# Nanobody substitutions against a Streptomyces toxin-antitoxin repressor

Target sequence: MTWRVIIPTDFQQRIWDLPPGPRSALHDFVAERLRIDPHAATSPYGQDPGGPVQVRTAAVGPLITAWIVSAKSGDITLVELVHAG

Starting nanobody (VHH) sequence: QVQLQESGGGLVQPGGSLRLSCAASGRDFSDDWMSWFRQAPGKEREFVATADYDGVFLFYADSVQGRFTVSRDNAKNTVYLQMNSLKPEDTAVYYCAIATEDRSGRRYYYWGQGTQVTVSS

This is the structural model for those sequences.
Amino acid sequence: MTWRVIIPTDFQQRIWDLPPGPRSALHDFVAERLRIDPHAATSPYGQDPGGPVQVRTAAVGPLITAWIVSAKSGDITLVELVHAG
Amino acid sequence: QVQLQESGGGLVQPGGSLRLSCAASGRDFSDDWMSWFRQAPGKEREFVATADYDGVFLFYADSVQGRFTVSRDNAKNTVYLQMNSLKPEDTAVYYCAIATEDRSGRRYYYWGQGTQVTVSS
């Protein structure tokens, strides 16, 4: 399955404005792990038991990220980005 | 000294295509984001597109999403903007910009001189 990572417009500016360290860490995570095997790269959010569309999370350096991973469409959409500091 | 040289601008009919290039020299920019901005007469310069250092993040302004494609060739220190389905509203001077950061995290930009794109029948 070929995965497609989608960064919604309102997150694009937030990624652009990150400090260079966290921004580079997110780039590497997406390039080397997330789009290759999103289920291995992330953890289930909360009590979501699975299914074809899941909310999943990953810590990426100082970033806390959340993604909607859809096995139906092959899309991985960023839905939360928090810079813990 | 750092130099950015845009090329590929010109006059094109609505619905047409152009490909802009920006060659950078004077240092290695393989760790920096390369961007396109544009400025129409009487308007503020606006963001168009950016590519991060190996093209994993390709970001676009809403007004060009789906019509423009940014790409880069780090071996040539060059960023490209493929502009398709051009509209009269795309008429502007297009500027190449490279965002870089010093060791303290201060961000600054290198700018090209611009290339004119005119979309008119």

The target was the cytotoxic translational repressor of a toxin-antitoxin stability system from Streptomyces jumonjinensis. Its mostly helical site offered hydrophobic residues (Ile7, Ile15, Trp16, Pro20, Leu26, Val30, Ala31) among polar and charged ones (Thr9, Gln12, Asp17, Arg23, His27).

All structures and binding changes here were computational predictions, not observations. Substitutions were always on the binder, and numbering ran sequentially along each chain, not by an antibody scheme.

## 1. Position 54

Swapping in glycine in place of Asp54 left predicted binding about the same. The CDR2 aspartate had hydrogen-bonded to and packed against target His27, which glycine only grazed, so those contacts seemed dispensable. The starting design remained the running best.

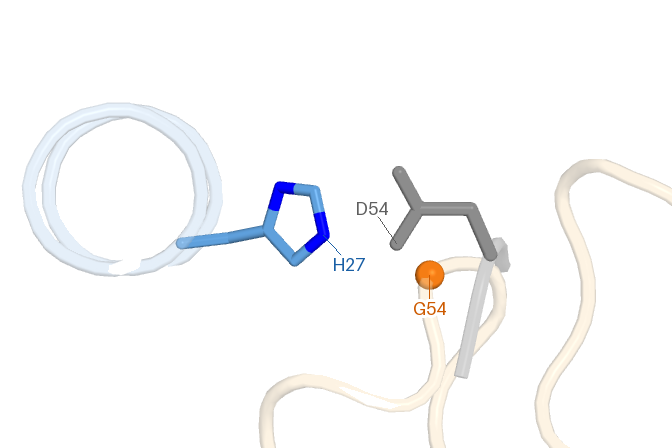
Glycine (orange) in place of Asp54 (gray), with target His27 (blue). Only one of the repeated predictions is pictured each time, with dashes for its possible hydrogen bonds; the discussion ignores those that don't recur across predictions.

## 2. Positions 33, 50 and 107

With glycine in place of Trp33, phenylalanine in place of Thr50 and glutamine in place of Arg107, the predicted hold was looser than the running best's. Trp33 had rested against target Trp16 and Arg23, Thr50 had brushed Trp16, and Arg107 had salt-bridged target Asp17. The candidate could not be placed reliably, and no single substitution could be blamed.

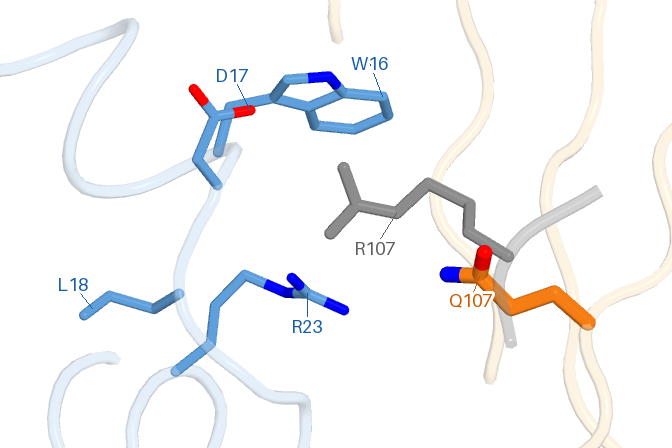
Glutamine in place of Arg107, overlaid on the earlier pose, with target Trp16, Asp17 and Arg23.

## 3. Positions 53, 101 and 109

With phenylalanine in place of Tyr53, methionine in place of Glu101 and asparagine in place of Tyr109, the modelled interaction was disfavoured. The new geometry was uncertain. Gone were a hydrogen-bonding hydroxyl near target His27, a charge paired with target Arg23 and a ring against target Trp16, any of which might have mattered.

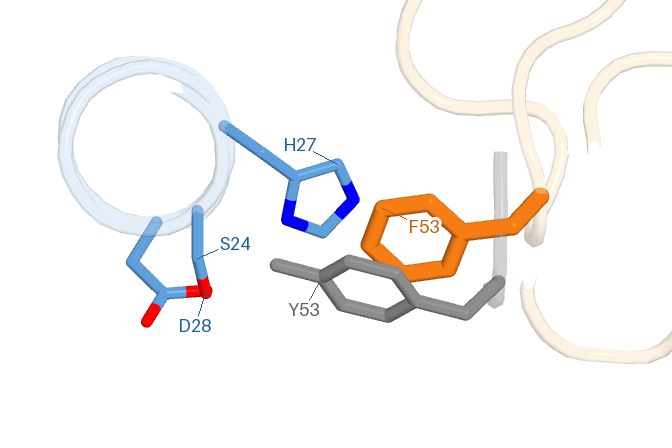
Phenylalanine in place of Tyr53, with target Ser24, His27 and Asp28.

## 4. Position 59

Serine in place of Phe59 sent predicted binding down against the running best. This CDR2 ring had lain against target Ile7, Gln12 and Ile15. Small, polar serine probably could not cover that largely nonpolar patch, although no dependable pose emerged.

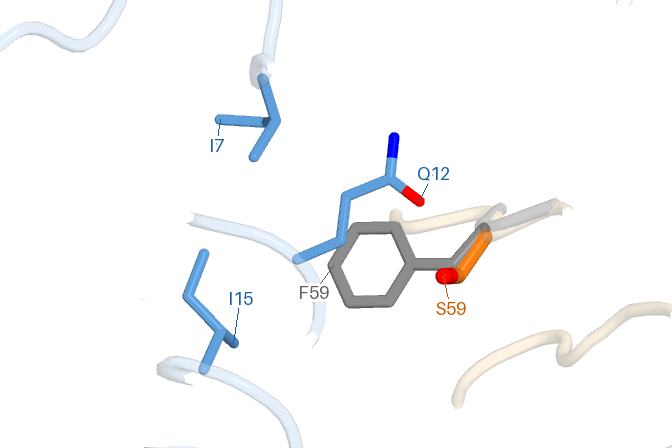
Serine in place of Phe59, overlaid on the earlier pose, with target Ile7, Gln12 and Ile15.

## 5. Position 55

Swapping in glutamate in place of Gly55 made a stronger predicted binder. Neither residue kept a consistent contact with the target from this CDR2 position, so contacts did not explain the gain. Glu55 was carried forward.

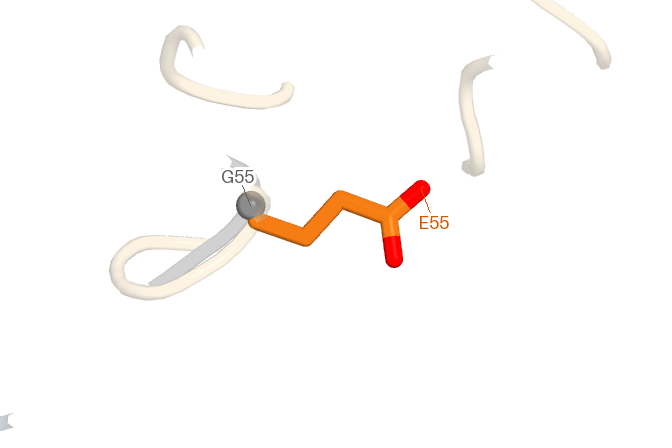
Glutamate in place of Gly55, with no target residue near enough to draw.

## 6. Positions 53, 57 and 59

With valine in place of Tyr53, glycine in place of Phe57 and leucine in place of Phe59, the computed hold was far looser than the running best's. Phe57 had nestled among target Ile15, Leu26, His27 and Val30, with the other two rings covering neighbouring surface. Losing so much aromatic bulk from CDR2 plausibly undermined packing, but the new arrangement was unresolved.

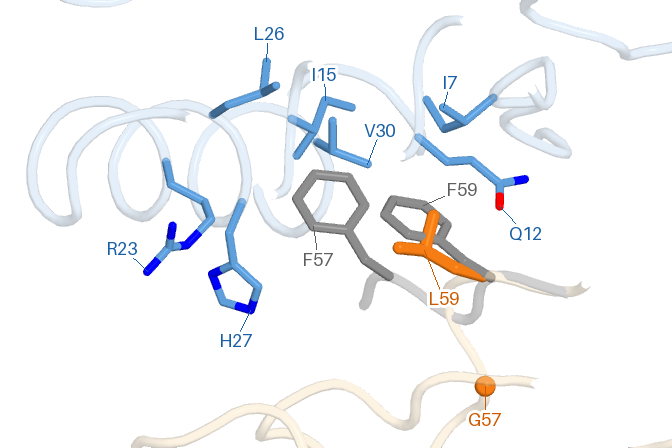
Leucine in place of Phe59 and glycine in place of Phe57, overlaid on the earlier pose, with target Ile7, Ile15, Leu26 and Val30.

## 7. Position 53

With leucine in place of Tyr53, interaction was predicted to be disfavoured. Tyrosine had both packed against and hydrogen-bonded to target His27. Leucine's contacts could not be assigned, but a branched side chain may have suited the flat histidine less well than a ring did.

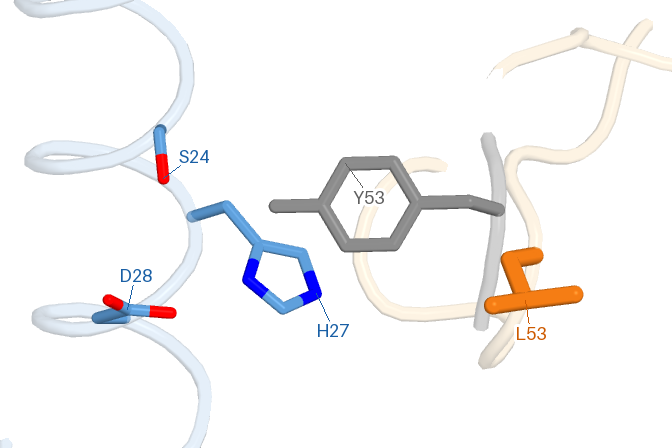
Leucine in place of Tyr53, with target Ser24, His27 and Asp28.

## 8. Position 59

Histidine in place of Phe59 took predicted binding far below the running best. As with serine, no trustworthy pose resulted. A ring alone was apparently insufficient beside target Ile7 and Ile15, which seemed to prefer phenylalanine's larger, nonpolar face.

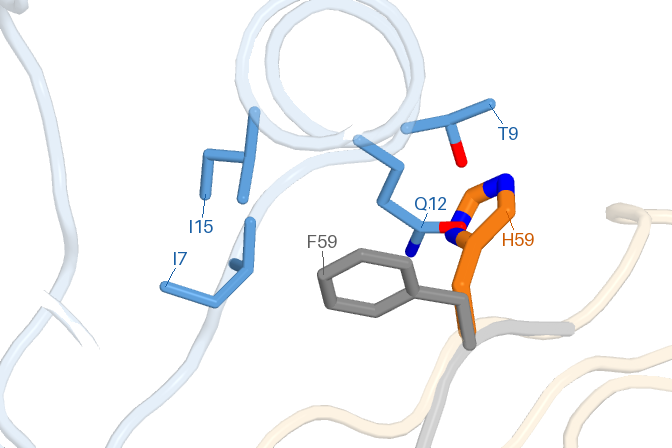
Histidine in place of Phe59, overlaid on the earlier pose, with target Ile7, Thr9, Gln12 and Ile15.

## 9. Position 53

Putting tryptophan in place of Tyr53 gave a stronger binder in the prediction. Tryptophan kept the packing against target His27 without the hydrogen bond, and binder Phe57 newly reached target Ile7. This suggested that the ring mattered more than the hydroxyl. Trp53 joined Glu55 in the running best.

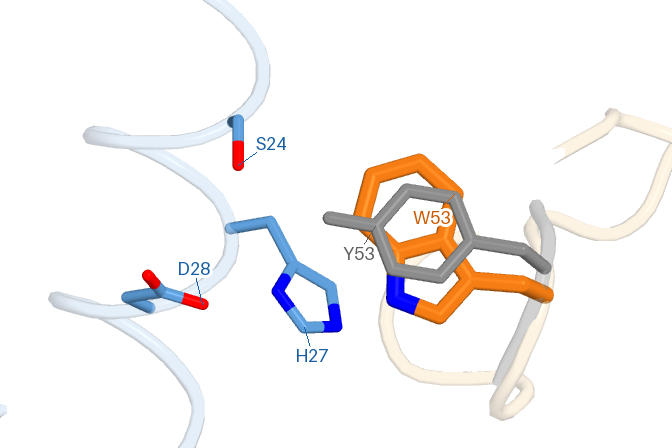
Tryptophan in place of Tyr53, with target Ser24, His27 and Asp28.

## 10. Position 99

Judged against the running best, arginine in place of Ala99 loosened the predicted hold. This CDR3 position still packed against target Trp16 and gained a hydrogen bond to its backbone. However, the new positive charge lay near target Arg23, and in this arrangement repulsion may have outweighed the bond.

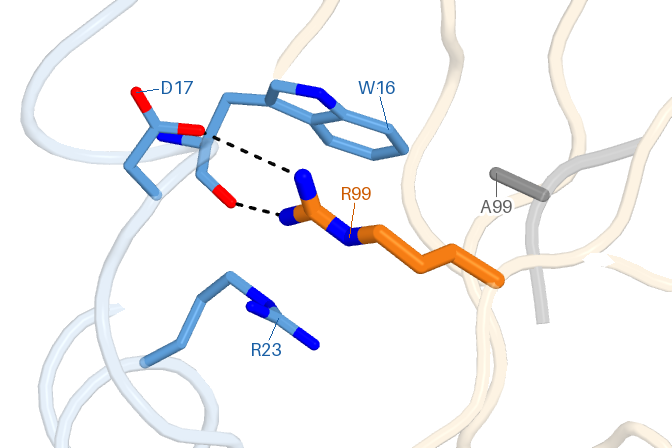
Arginine in place of Ala99, with target Trp16, Asp17 and Arg23.

## 11. Position 53

With histidine in place of Trp53, the computed interaction was favoured. The smaller ring still lay against target His27, while binder Phe57 lost its contact with target Ile7. That fitted an aromatic preference at position 53 without explaining histidine's advantage. His53 was carried forward.

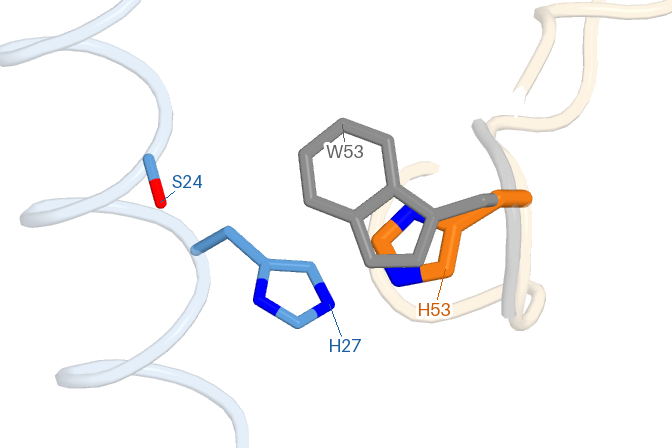
Histidine in place of Trp53, with target Ser24 and His27.

## 12. Position 107

Lysine in place of Arg107 lowered predicted binding relative to the running best. The CDR3 lysine kept arginine's packing and backbone hydrogen bond with target Trp16, but lost the salt bridge to target Asp17 while staying near the like-charged Arg23. Binder Tyr60 also lost its backbone hydrogen bond to target Gln12. In this background, those losses apparently went uncompensated.

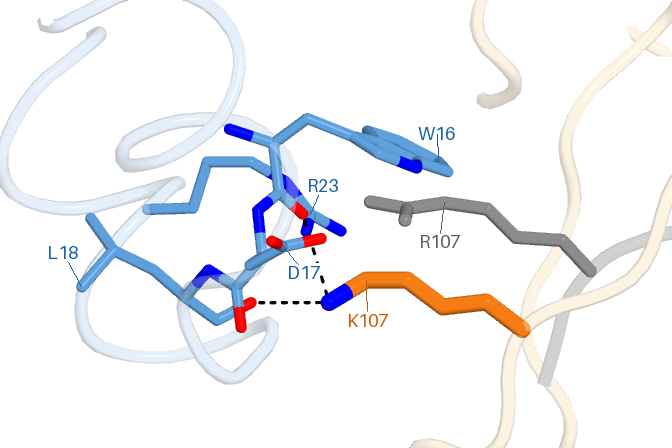
Lysine in place of Arg107, with target Trp16, Asp17 and Arg23.

## 13. Positions 28, 99 and 107

Swapping in threonine in place of Asp28, arginine in place of Ala99 and lysine in place of Arg107 made a stronger predicted binder, and all three were carried forward. Position 28, in CDR1, had no lasting target contact before or after. Arg99 now hydrogen-bonded to target Gln12 without crowding Arg23. Both it and Lys107 packed against target Trp16, though lysine lacked Arg107's bonds to target Asp17 and the Trp16 backbone.

Elsewhere, binder Asp31 gained a salt bridge to target Arg23, Trp33 reached target Ile15 and Phe47 met target Thr9, while binder Phe57, Phe59 and Tyr60 gave up some contact. Arg99 and Lys107 had each fared worse alone, so the gain may have reflected this rearrangement, with no substitution separately creditable.

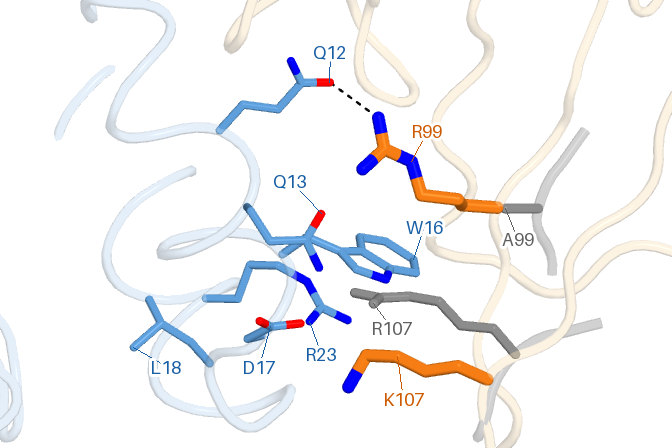
Lysine in place of Arg107 and arginine in place of Ala99, with target Gln12, Trp16, Asp17 and Arg23.

## 14. Positions 31, 33 and 59

With glutamate in place of Asp31, leucine in place of Trp33 and asparagine in place of Phe59, the modelled hold was far looser than the running best's. Asp31 had paired with target Arg23, and the two rings had together covered target Ile7, Gln12, Ile15 and Trp16. No clear binding mode emerged. The result echoed earlier polar replacements of Phe59 without isolating that cause.

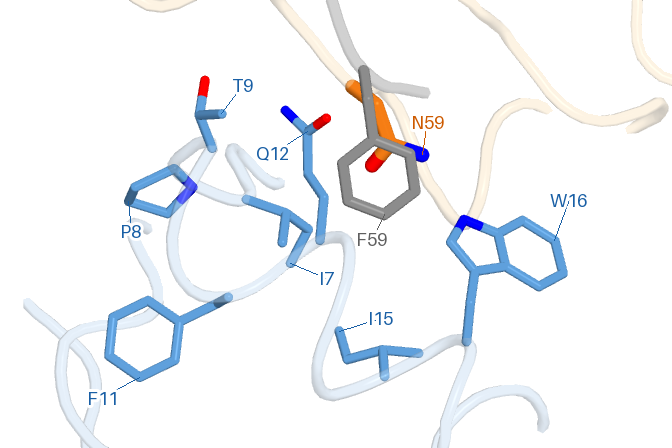
Asparagine in place of Phe59, with target Ile7, Gln12, Ile15 and Trp16.

## 15. Positions 53, 99 and 101

With tryptophan in place of His53, leucine in place of Arg99 and isoleucine in place of Glu101, the predicted interaction was strongly disfavoured. The pose was uncertain, but the aliphatic replacements could supply neither Arg99's hydrogen bond to target Gln12 nor Glu101's salt bridge to target Arg23. Tryptophan had also already trailed histidine beside target His27, so all three might have contributed.

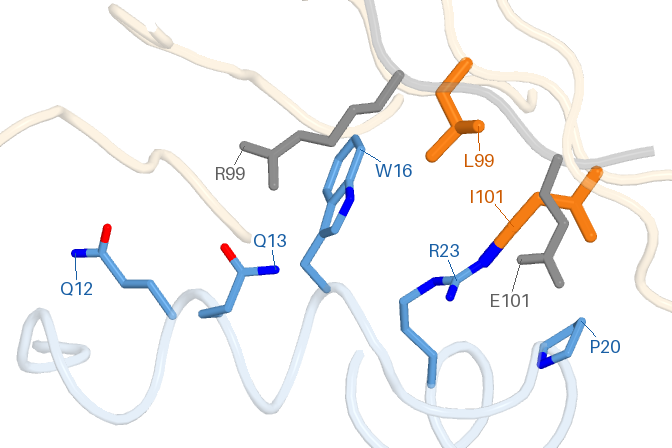
Isoleucine in place of Glu101 and leucine in place of Arg99, with target Gln12, Trp16, Pro20 and Arg23.

## 16. Position 56

Serine in place of Val56 sent computed binding sharply down against the running best. The CDR2 valine had fitted against target His27, Val30 and Ala31, whereas serine only hydrogen-bonded to His27. Binder Phe57 regained target Val30 and Lys107 bonded to the target Trp16 backbone, yet these gains apparently could not replace valine's hydrophobic packing.

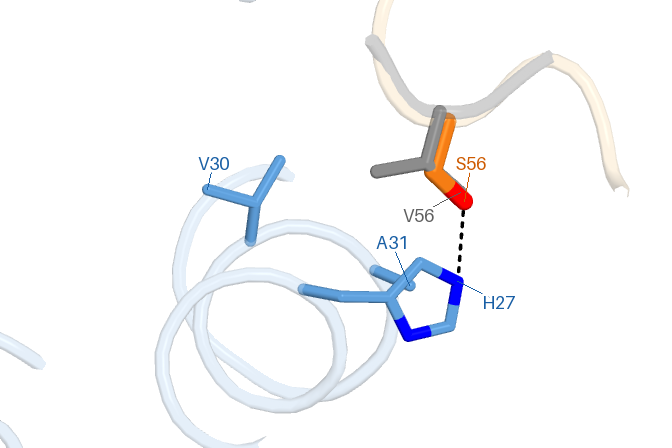
Serine in place of Val56, with target His27, Val30 and Ala31.

## 17. Position 100

Introducing isoleucine in place of Thr100 left a much weaker predicted binder. Threonine had only skimmed target Trp16, and isoleucine made no persistent contact. Binder Trp33 and Phe47 lost some packing, while Phe59, Tyr60 and Asp62 gained contacts. Direct contacts did not explain so large a drop, and a change in CDR3 shape was one possibility.

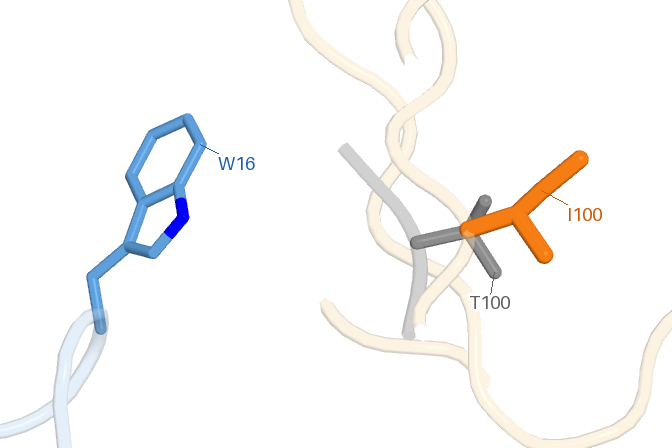
Isoleucine in place of Thr100, with target Trp16.

## 18. Positions 53, 101 and 109

With tryptophan in place of His53, isoleucine in place of Glu101 and phenylalanine in place of Tyr109, the predicted hold was far looser than the running best's. Trp53 did not stay against target His27, and Ile101 touched target Pro20 but could not salt-bridge Arg23. Target Trp16 lost both its hydrogen bond with binder Tyr109 and its packing with Lys107. These effects could not be separated.

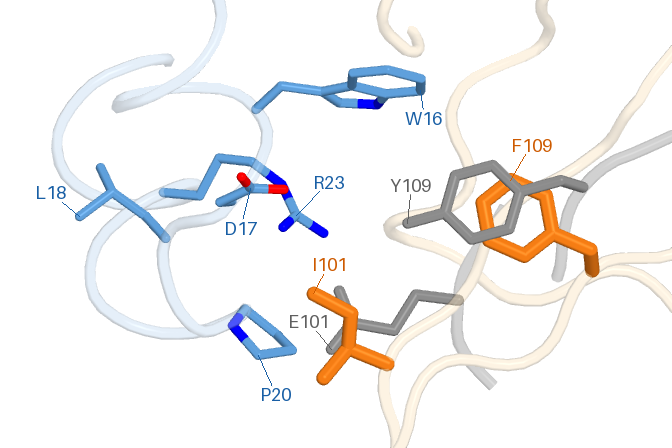
Isoleucine in place of Glu101 and phenylalanine in place of Tyr109, with target Trp16, Pro20 and Arg23.

## The overall best and what the target favoured

Candidate 13 was the overall best, predicted to be far better than the start. It carried Thr28, His53, Glu55, Arg99 and Lys107.

Final sequence: QVQLQESGGGLVQPGGSLRLSCAASGRTFSDDWMSWFRQAPGKEREFVATADHDEVFLFYADSVQGRFTVSRDNAKNTVYLQMNSLKPEDTAVYYCAIRTEDRSGRKYYYWGQGTQVTVSS

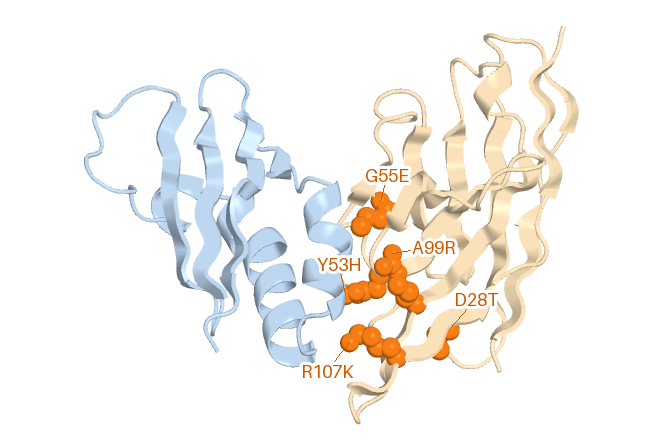
The final complex, with the target pale blue, the binder pale orange and side chains differing from the start as orange spheres.

The predictions favoured a hydrophobic CDR2 face: Val56 against target Val30 and Ala31, Phe57 against target Ile15 and Leu26, and Phe59 against target Ile7. Beside target His27, they preferred an aromatic residue at position 53, with histidine the best tried.

The favoured design also surrounded target Trp16 with binder Trp33, Arg99, Lys107 and Tyr109, and met target Arg23 with the acidic Asp31 and Glu101. Support for these came from contacts and grouped substitutions, and Arg99 and Lys107 were favoured only together and alongside Thr28.

The predictions argued against polar residues at binder positions 56 and 59, leucine at 53, isoleucine at 100 and, more tentatively, added positive charge near target Arg23. On the whole, they favoured preserving close packing over adding a hydrogen bond.